User: Which surface of the target does this nanobody cover? The target is a DUF493 domain-containing protein from an Anaerolineaceae bacterium.

Target: MDEQSQPQLEFPLLFPLRIIGEEAEDFEEFVLEIVRRHVPDLLSENVVSRLSREQRYRSISVEFIAQNRAQVDNLCQELSQHKRIKMLL

Starting nanobody: EVQLQESGGGLVQAGGSLRLSCAASGRTSSIALVGWFRQAPGKEREFVAEIRKILGFPYYADSVKGRFTISRDNAKNTVYLQMNSLKPEDTAVYYCAAVGEGEFEWAYWGQGTQVTVSS

Here is the predicted structure of the unmutated complex.
Amino acid sequence: MDEQSQPQLEFPLLFPLRIIGEEAEDFEEFVLEIVRRHVPDLLSENVVSRLSREQRYRSISVEFIAQNRAQVDNLCQELSQHKRIKMLL
Amino acid sequence: EVQLQESGGGLVQAGGSLRLSCAASGRTSSIALVGWFRQAPGKEREFVAEIRKILGFPYYADSVKGRFTISRDNAKNTVYLQMNSLKPEDTAVYYCAAVGEGEFEWAYWGQGTQVTVSS
Repeated sequence: MDEQSQPQLEFPLLFPLRIIGEEAEDFEEFVLEIVRRHVPDLLSENVVSRLSREQRYRSISVEFIAQNRAQVDNLCQELSQHKRIKMLL
Repeated sequence: EVQLQESGGGLVQAGGSLRLSCAASGRTSSIALVGWFRQAPGKEREFVAEIRKILGFPYYADSVKGRFTISRDNAKNTVYLQMNSLKPEDTAVYYCAAVGEGEFEWAYWGQGTQVTVSS
């Protein structure tokens, strides 16, 4: 049995995602431009921005209704190709 | 206060397979992300694969896509790396690492397990 390749997710589902990178004045807008290409109906109340204690990193938390696995995979793949994005949680 | 213990490394011929395990103990409910890294002699440590606690989404380095599969067993607090079609260039010390909830970095690391792929 292949445990990893078969998480049993049923779409649509509420998908939480936290995007972490080095703090910069434009980091939130940079992240949200990418997210909105994949989630064009993202509501601003479903976006939370948080600074790390040492103020070195910024975390952008988004929640959205994911329609299918491809949507999630494509979003995460695009985010991950940018060096400014250090971690997806 | 999370401890990670790798196992399953060893010597294998090219084309063969190995399954690595990373057992987590301590405050395992606070783990948000588990990943595998590797370091070959004389090279910098490189990312291999990761899996999120929430929803179990995996992610892979390009060099291992299609050959390696990361998975998790929540009942055992264990993450696996199934390595198939192994090549001599996969030879390295493999490390399990974790990110806790509220953390911004890979804060927890195992001791590493040696994987050697002979031609």

Advisor: It covers a stretch of strands and part of a neighbouring helix. CDR3 lies over the strands, CDR2 reaches toward the helix, and all three CDRs meet at the target's terminal L89. Numbering is sequential along each chain. Every structure and outcome here is a computed prediction, not a measurement.

User: What does L55G do in CDR2?

Advisor: It is predicted to be damaging. The binder's L55 rests against target L9 and F15, and with glycine the complex cannot be modelled reliably. The starting pose may depend on that hydrophobic contact.

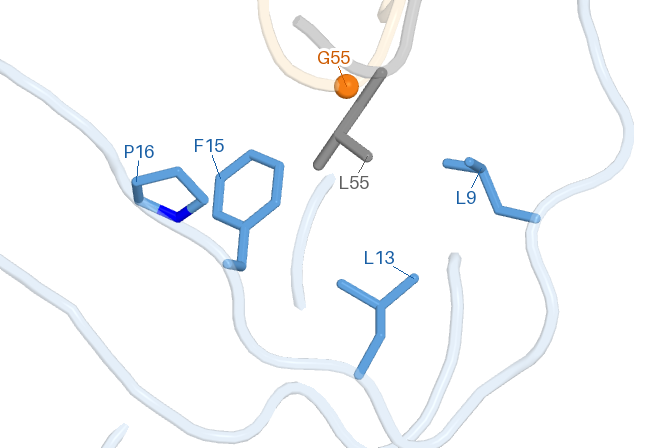
Binder L55G near target L9 and F15, with the old side chain gray, the new one orange and target residues blue. Throughout, dashed lines are the polar contacts of just the one model drawn; a bond that most other predictions lack is treated as absent in the text.

User: And V99P+F104T in CDR3?

Advisor: This variant is a poorer predicted binder. Binder V99 touches target M87 and L89, while F104 covers target I20, S52, Y57 and S59. No dependable pose emerges, and either the stiffer backbone or the missing ring could be responsible.

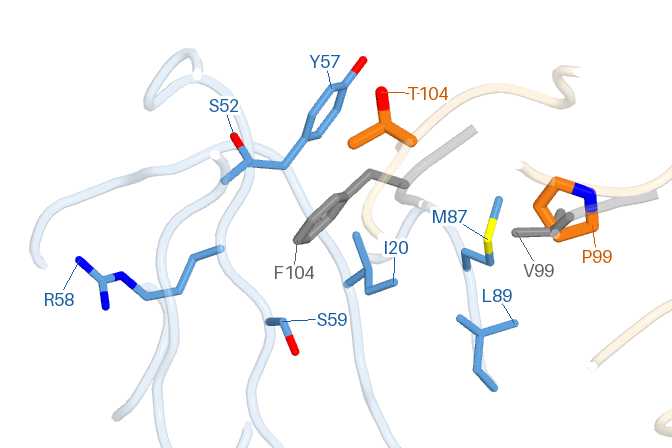
V99P+F104T laid onto the earlier pose, near target I20, Y57, M87 and L89.

User: What about R52M in CDR2?

Advisor: The edit is predicted to be damaging. Binder R52 lies against target L89 and hydrogen-bonds to its backbone. Methionine cannot donate that bond, which may be why the variant finds no convincing placement.

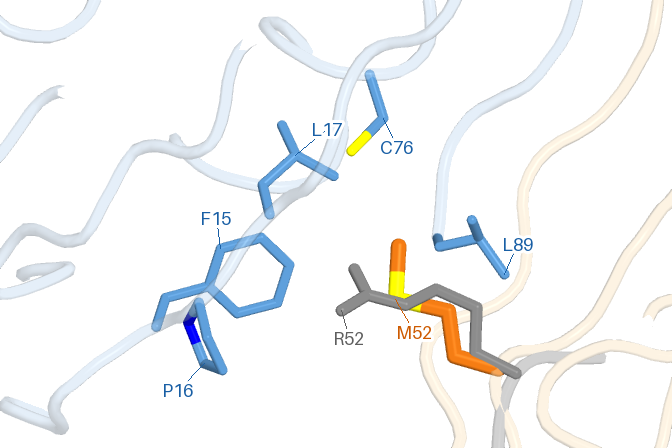
R52M near target P16, L17 and L89.

User: How does E105Y fare in CDR3?

Advisor: It is predicted to be tolerated, so the incumbent, the best design so far, stays. The binder's glutamate leans on target Y57, whereas the tyrosine only grazes target M87 in a shifted pose. The Y57 contact seems dispensable here.

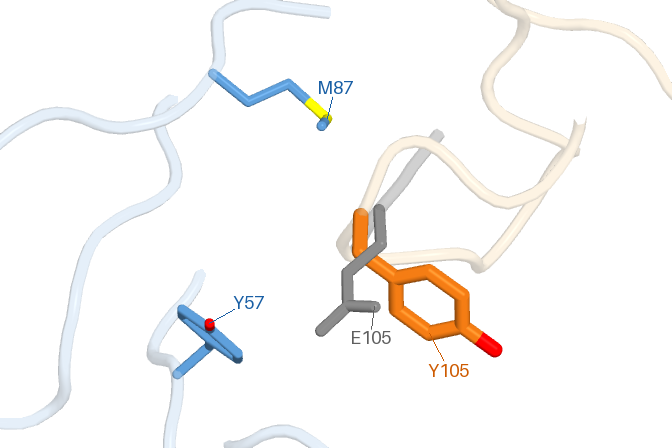
E105Y near target Y57 and M87.

User: R52I+P58L, both in CDR2?

Advisor: Together they give a poorer predicted binder. Isoleucine gives up the hydrogen bond to target L89, and leucine replaces a proline that brushes target R69 and may shape the loop. The placement becomes uncertain, and the two effects cannot be separated.

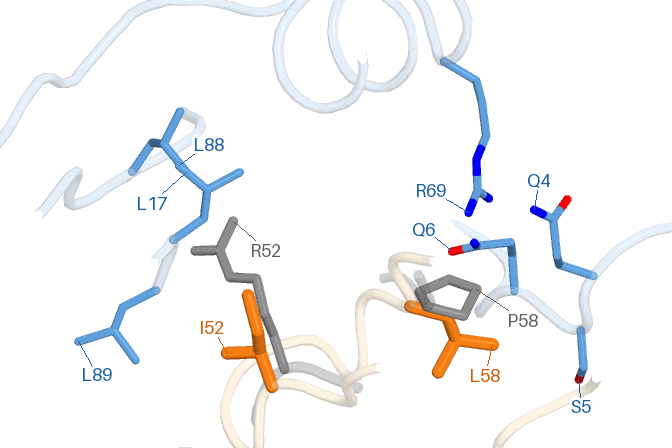
R52I+P58L near target L17, R69 and L89.

User: What happens with F104Y?

Advisor: Predicted binding is about unchanged, and the edit is not kept. Although the pose moves, tyrosine covers the same target I20, S52, Y57 and S59. The patch apparently accepts either ring.

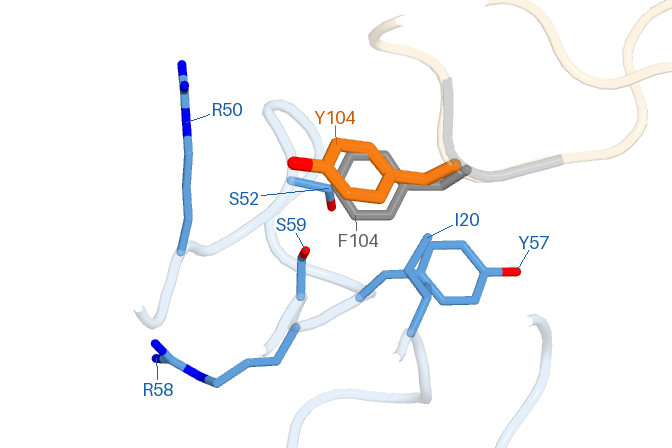
F104Y near target I20, S52, Y57 and S59.

User: And R52M+Y59K in CDR2?

Advisor: This is a far better predicted binder and becomes the incumbent. The nanobody repositions, with M52 nestling against target L88 and L89. Binder Y59 lies on target S80, but the lysine only skims target I85 and K86.

Binder L55 leaves target L9 and gains a backbone hydrogen bond to target R69. Binder E103 gains one to target R18, and framework R72 meets target P7. Since R52M alone is predicted to be damaging, Y59K probably allows a pose in which methionine fits.

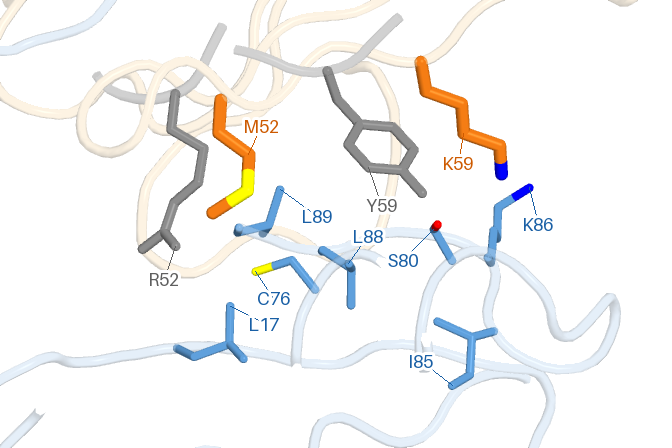
R52M+Y59K near target S80, K86, L88 and L89.

User: What does G102D do in CDR3?

Advisor: It is predicted to be advantageous and is carried forward. The binder's glycine hardly reaches target R18, while aspartate forms a salt bridge with target R50. An acid plausibly suits this arginine-bearing surface. Binder A32 also settles against target L89.

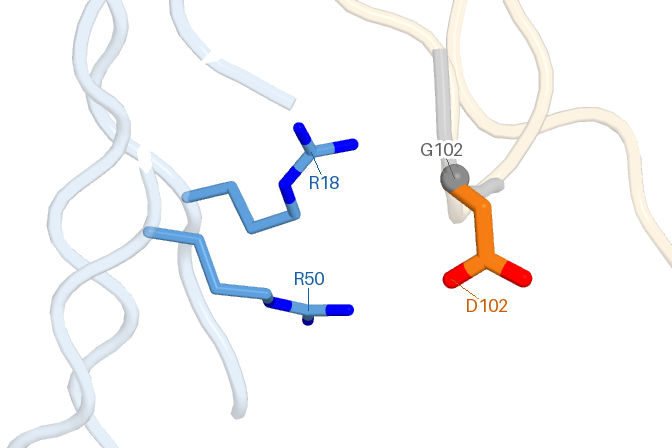
G102D near target R18 and R50.

User: How about I54S in CDR2?

Advisor: The edit is predicted to be tolerated, leaving the incumbent in place. Isoleucine grazes target L9, and serine grazes L9 and F15, so there seems little packing to lose. Binder F57 picks up target S80 without evident benefit.

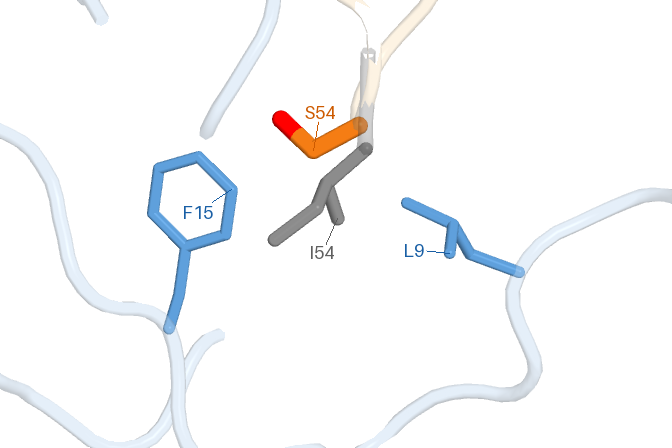
I54S near target L9 and F15.

User: A32D+E105R, in CDR1 and CDR3?

Advisor: The pair is predicted to be severely damaging. Binder D32 keeps alanine's contact with target L89 and adds a salt bridge to target R18, while R105 trades target Y57 for a faint touch on M87. Binder E101 and E103 lose their backbone hydrogen bonds to R18, and F104 loses target R50. The aspartate may draw R18 away from CDR3, though neither edit is isolated.

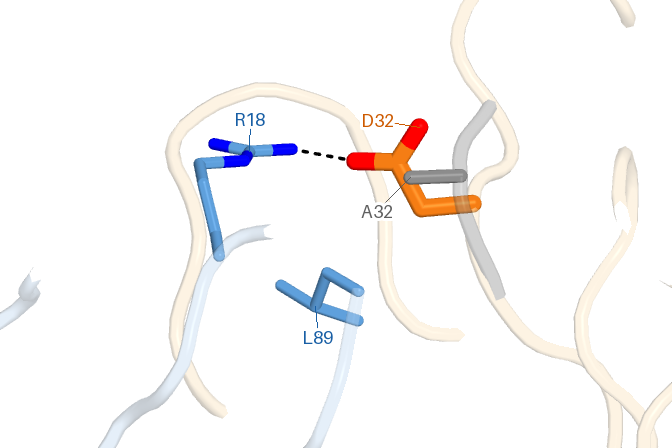
A32D near target R18 and L89.

User: What follows from M52R+D102G?

Advisor: A much poorer predicted binder. Binder R52 still touches target L89 and hydrogen-bonds to the backbone of target P16, but lacks methionine's contact with L88. Glycine forfeits the salt bridge to target R50. Binder F57 moves from target C76 to F15 and R69, and A32 leaves L89. With both edits reverted, Y59K is the only change from the start, so it does not appear sufficient alone.

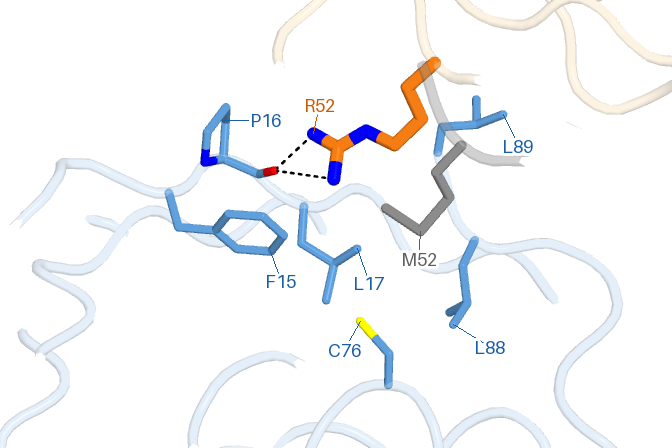
M52R near target P16, L88 and L89.

User: And L33W+F104N, in CDR1 and CDR3?

Advisor: These are predicted to be strongly damaging, and no trustworthy pose remains. In the incumbent, L33 sits on target M87 and L89, and F104 spans target I20, R50 to S52 and Y57 to S59. Tryptophan may crowd the first site, or asparagine may leave the second underfilled.

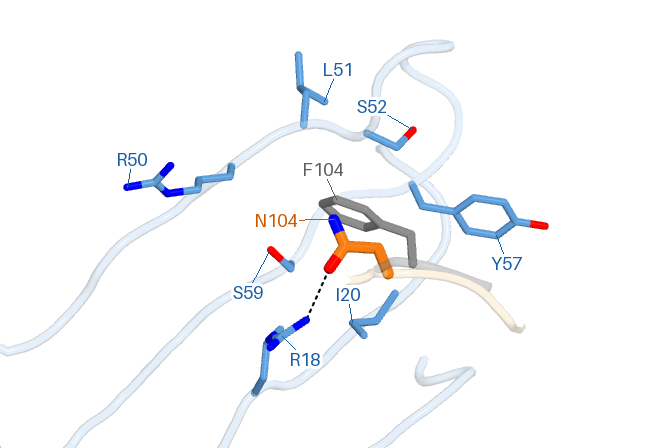
F104N near target I20, R50, S52 and Y57.

User: What about L55G+E101R, in CDR2 and CDR3?

Advisor: The variant is a better predicted binder and takes over as incumbent. Glycine sheds leucine's packing on target F15, R69 and V72 but keeps the backbone hydrogen bond to R69. Binder R101 likewise keeps the backbone bond to target R18. Binder I54 now lies on target F15 and P16, and M52 reaches target L17.

In this pose, unlike the starting one, neighbouring residues seem able to make up for the leucine. Neither edit can be credited alone.

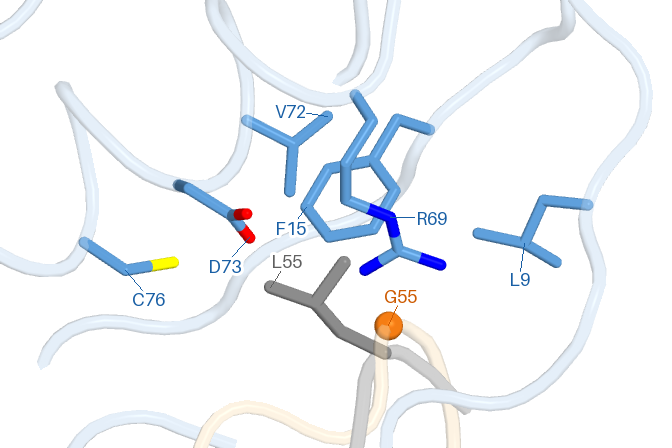
L55G near target F15, R69 and V72.

User: How does D102P fare?

Advisor: It is predicted to be highly damaging. Binder D102 holds target R50 through both a salt bridge and a backbone hydrogen bond. Proline has no charge or backbone NH and restricts the loop, which may explain why no reliable pose appears.

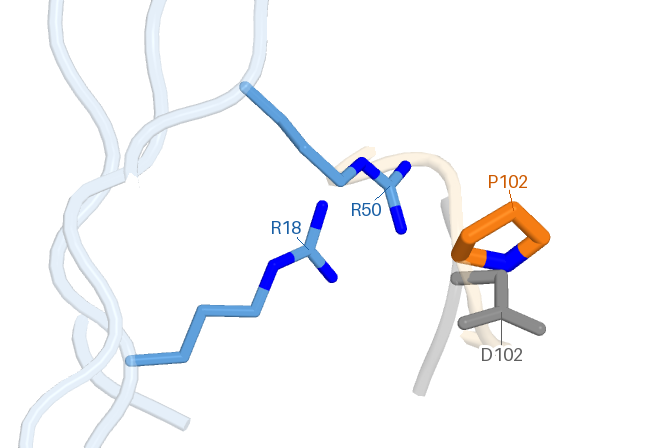
D102P laid onto the earlier pose, near target R18 and R50.

User: And F104V?

Advisor: It makes a far poorer predicted binder. Of the broad patch under the phenylalanine, valine reaches only target I20, and binder D102 loses its salt bridge to target R50. This single edit suggests that the ring both fills the patch and steadies CDR3.

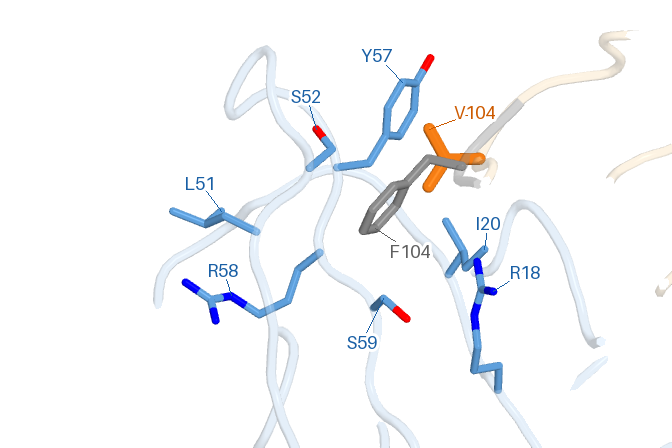
F104V near target I20, S52, Y57 and S59.

User: What about E103Y+F104I in CDR3?

Advisor: The predicted damage is large, and the placement is unresolved. Binder E103 bonds to target R18 through its backbone, which tyrosine could in principle also do. Isoleucine probably covers too little of the F104 patch, as valine does, but the tyrosine may contribute.

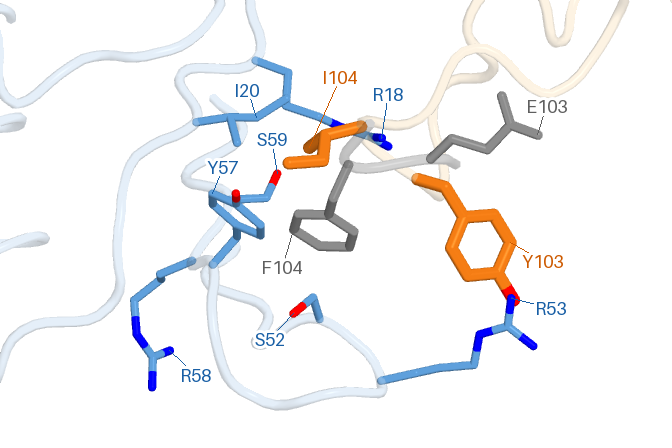
E103Y+F104I near target R18, I20, S52 and Y57.

User: G56D+P58I, in CDR2?

Advisor: This one is a poorer predicted binder. Binder G56 skims target Q6 and P7, while aspartate forms a salt bridge with target R69 but sits close to the like-charged D73. Neither residue at binder position 58 keeps a steady contact. Binder G55 loses its bond to R69, M52 leaves target L17, and F57 swaps target Q77 for L88. Repulsion or a reshaped loop may outweigh the new bridge.

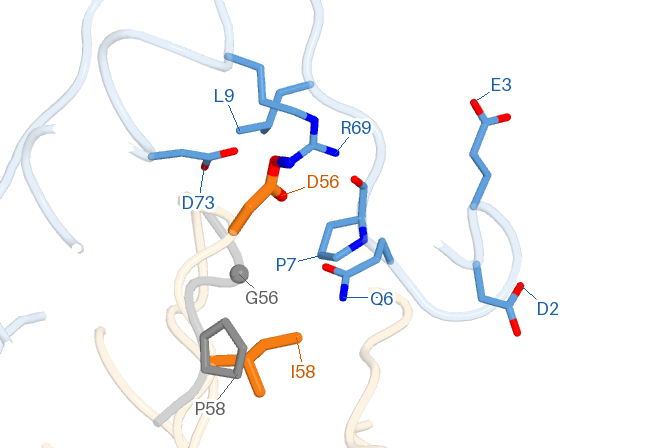
G56D+P58I near target Q6, P7, R69 and D73.

User: Which design is best overall, and what does this target want?

Advisor: The L55G+E101R variant, which carries R52M+L55G+Y59K+E101R+G102D relative to the start. It is a far better predicted binder than the starting nanobody, with a confidently modelled interface.

Final nanobody: EVQLQESGGGLVQAGGSLRLSCAASGRTSSIALVGWFRQAPGKEREFVAEIMKIGGFPKYADSVKGRFTISRDNAKNTVYLQMNSLKPEDTAVYYCAAVGRDEFEWAYWGQGTQVTVSS

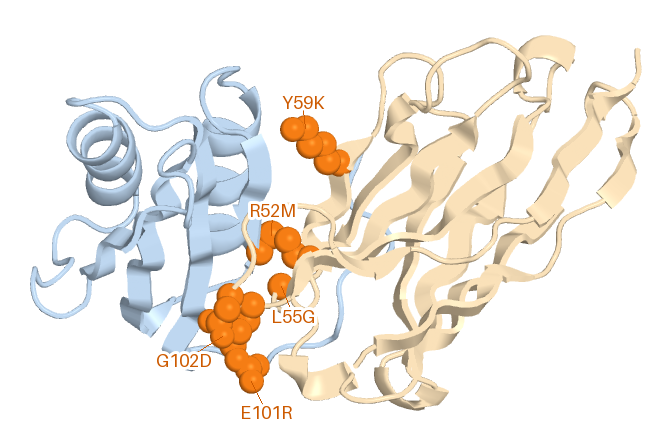
The final complex, with the target pale blue, the binder pale orange and side chains that differ from the start as orange spheres.

The predictions favor an aromatic ring at binder position 104, over the strands around target I20 and Y57, and aspartate at 102, facing target R50. They favor methionine at binder 52, against target L17, C76, L88 and L89, when lysine accompanies it at 59. Binder A32, L33, V99 and W106 supply nonpolar cover around target M87 and L89, and F57 rests on the helix. Backbone hydrogen bonds tie binder 101 and 103 to target R18, and binder 55 to target R69.

The predictions disfavor small replacements for binder F104, proline at 102, and variants that gain a salt bridge to target R18 or R69 while losing those backbone bonds.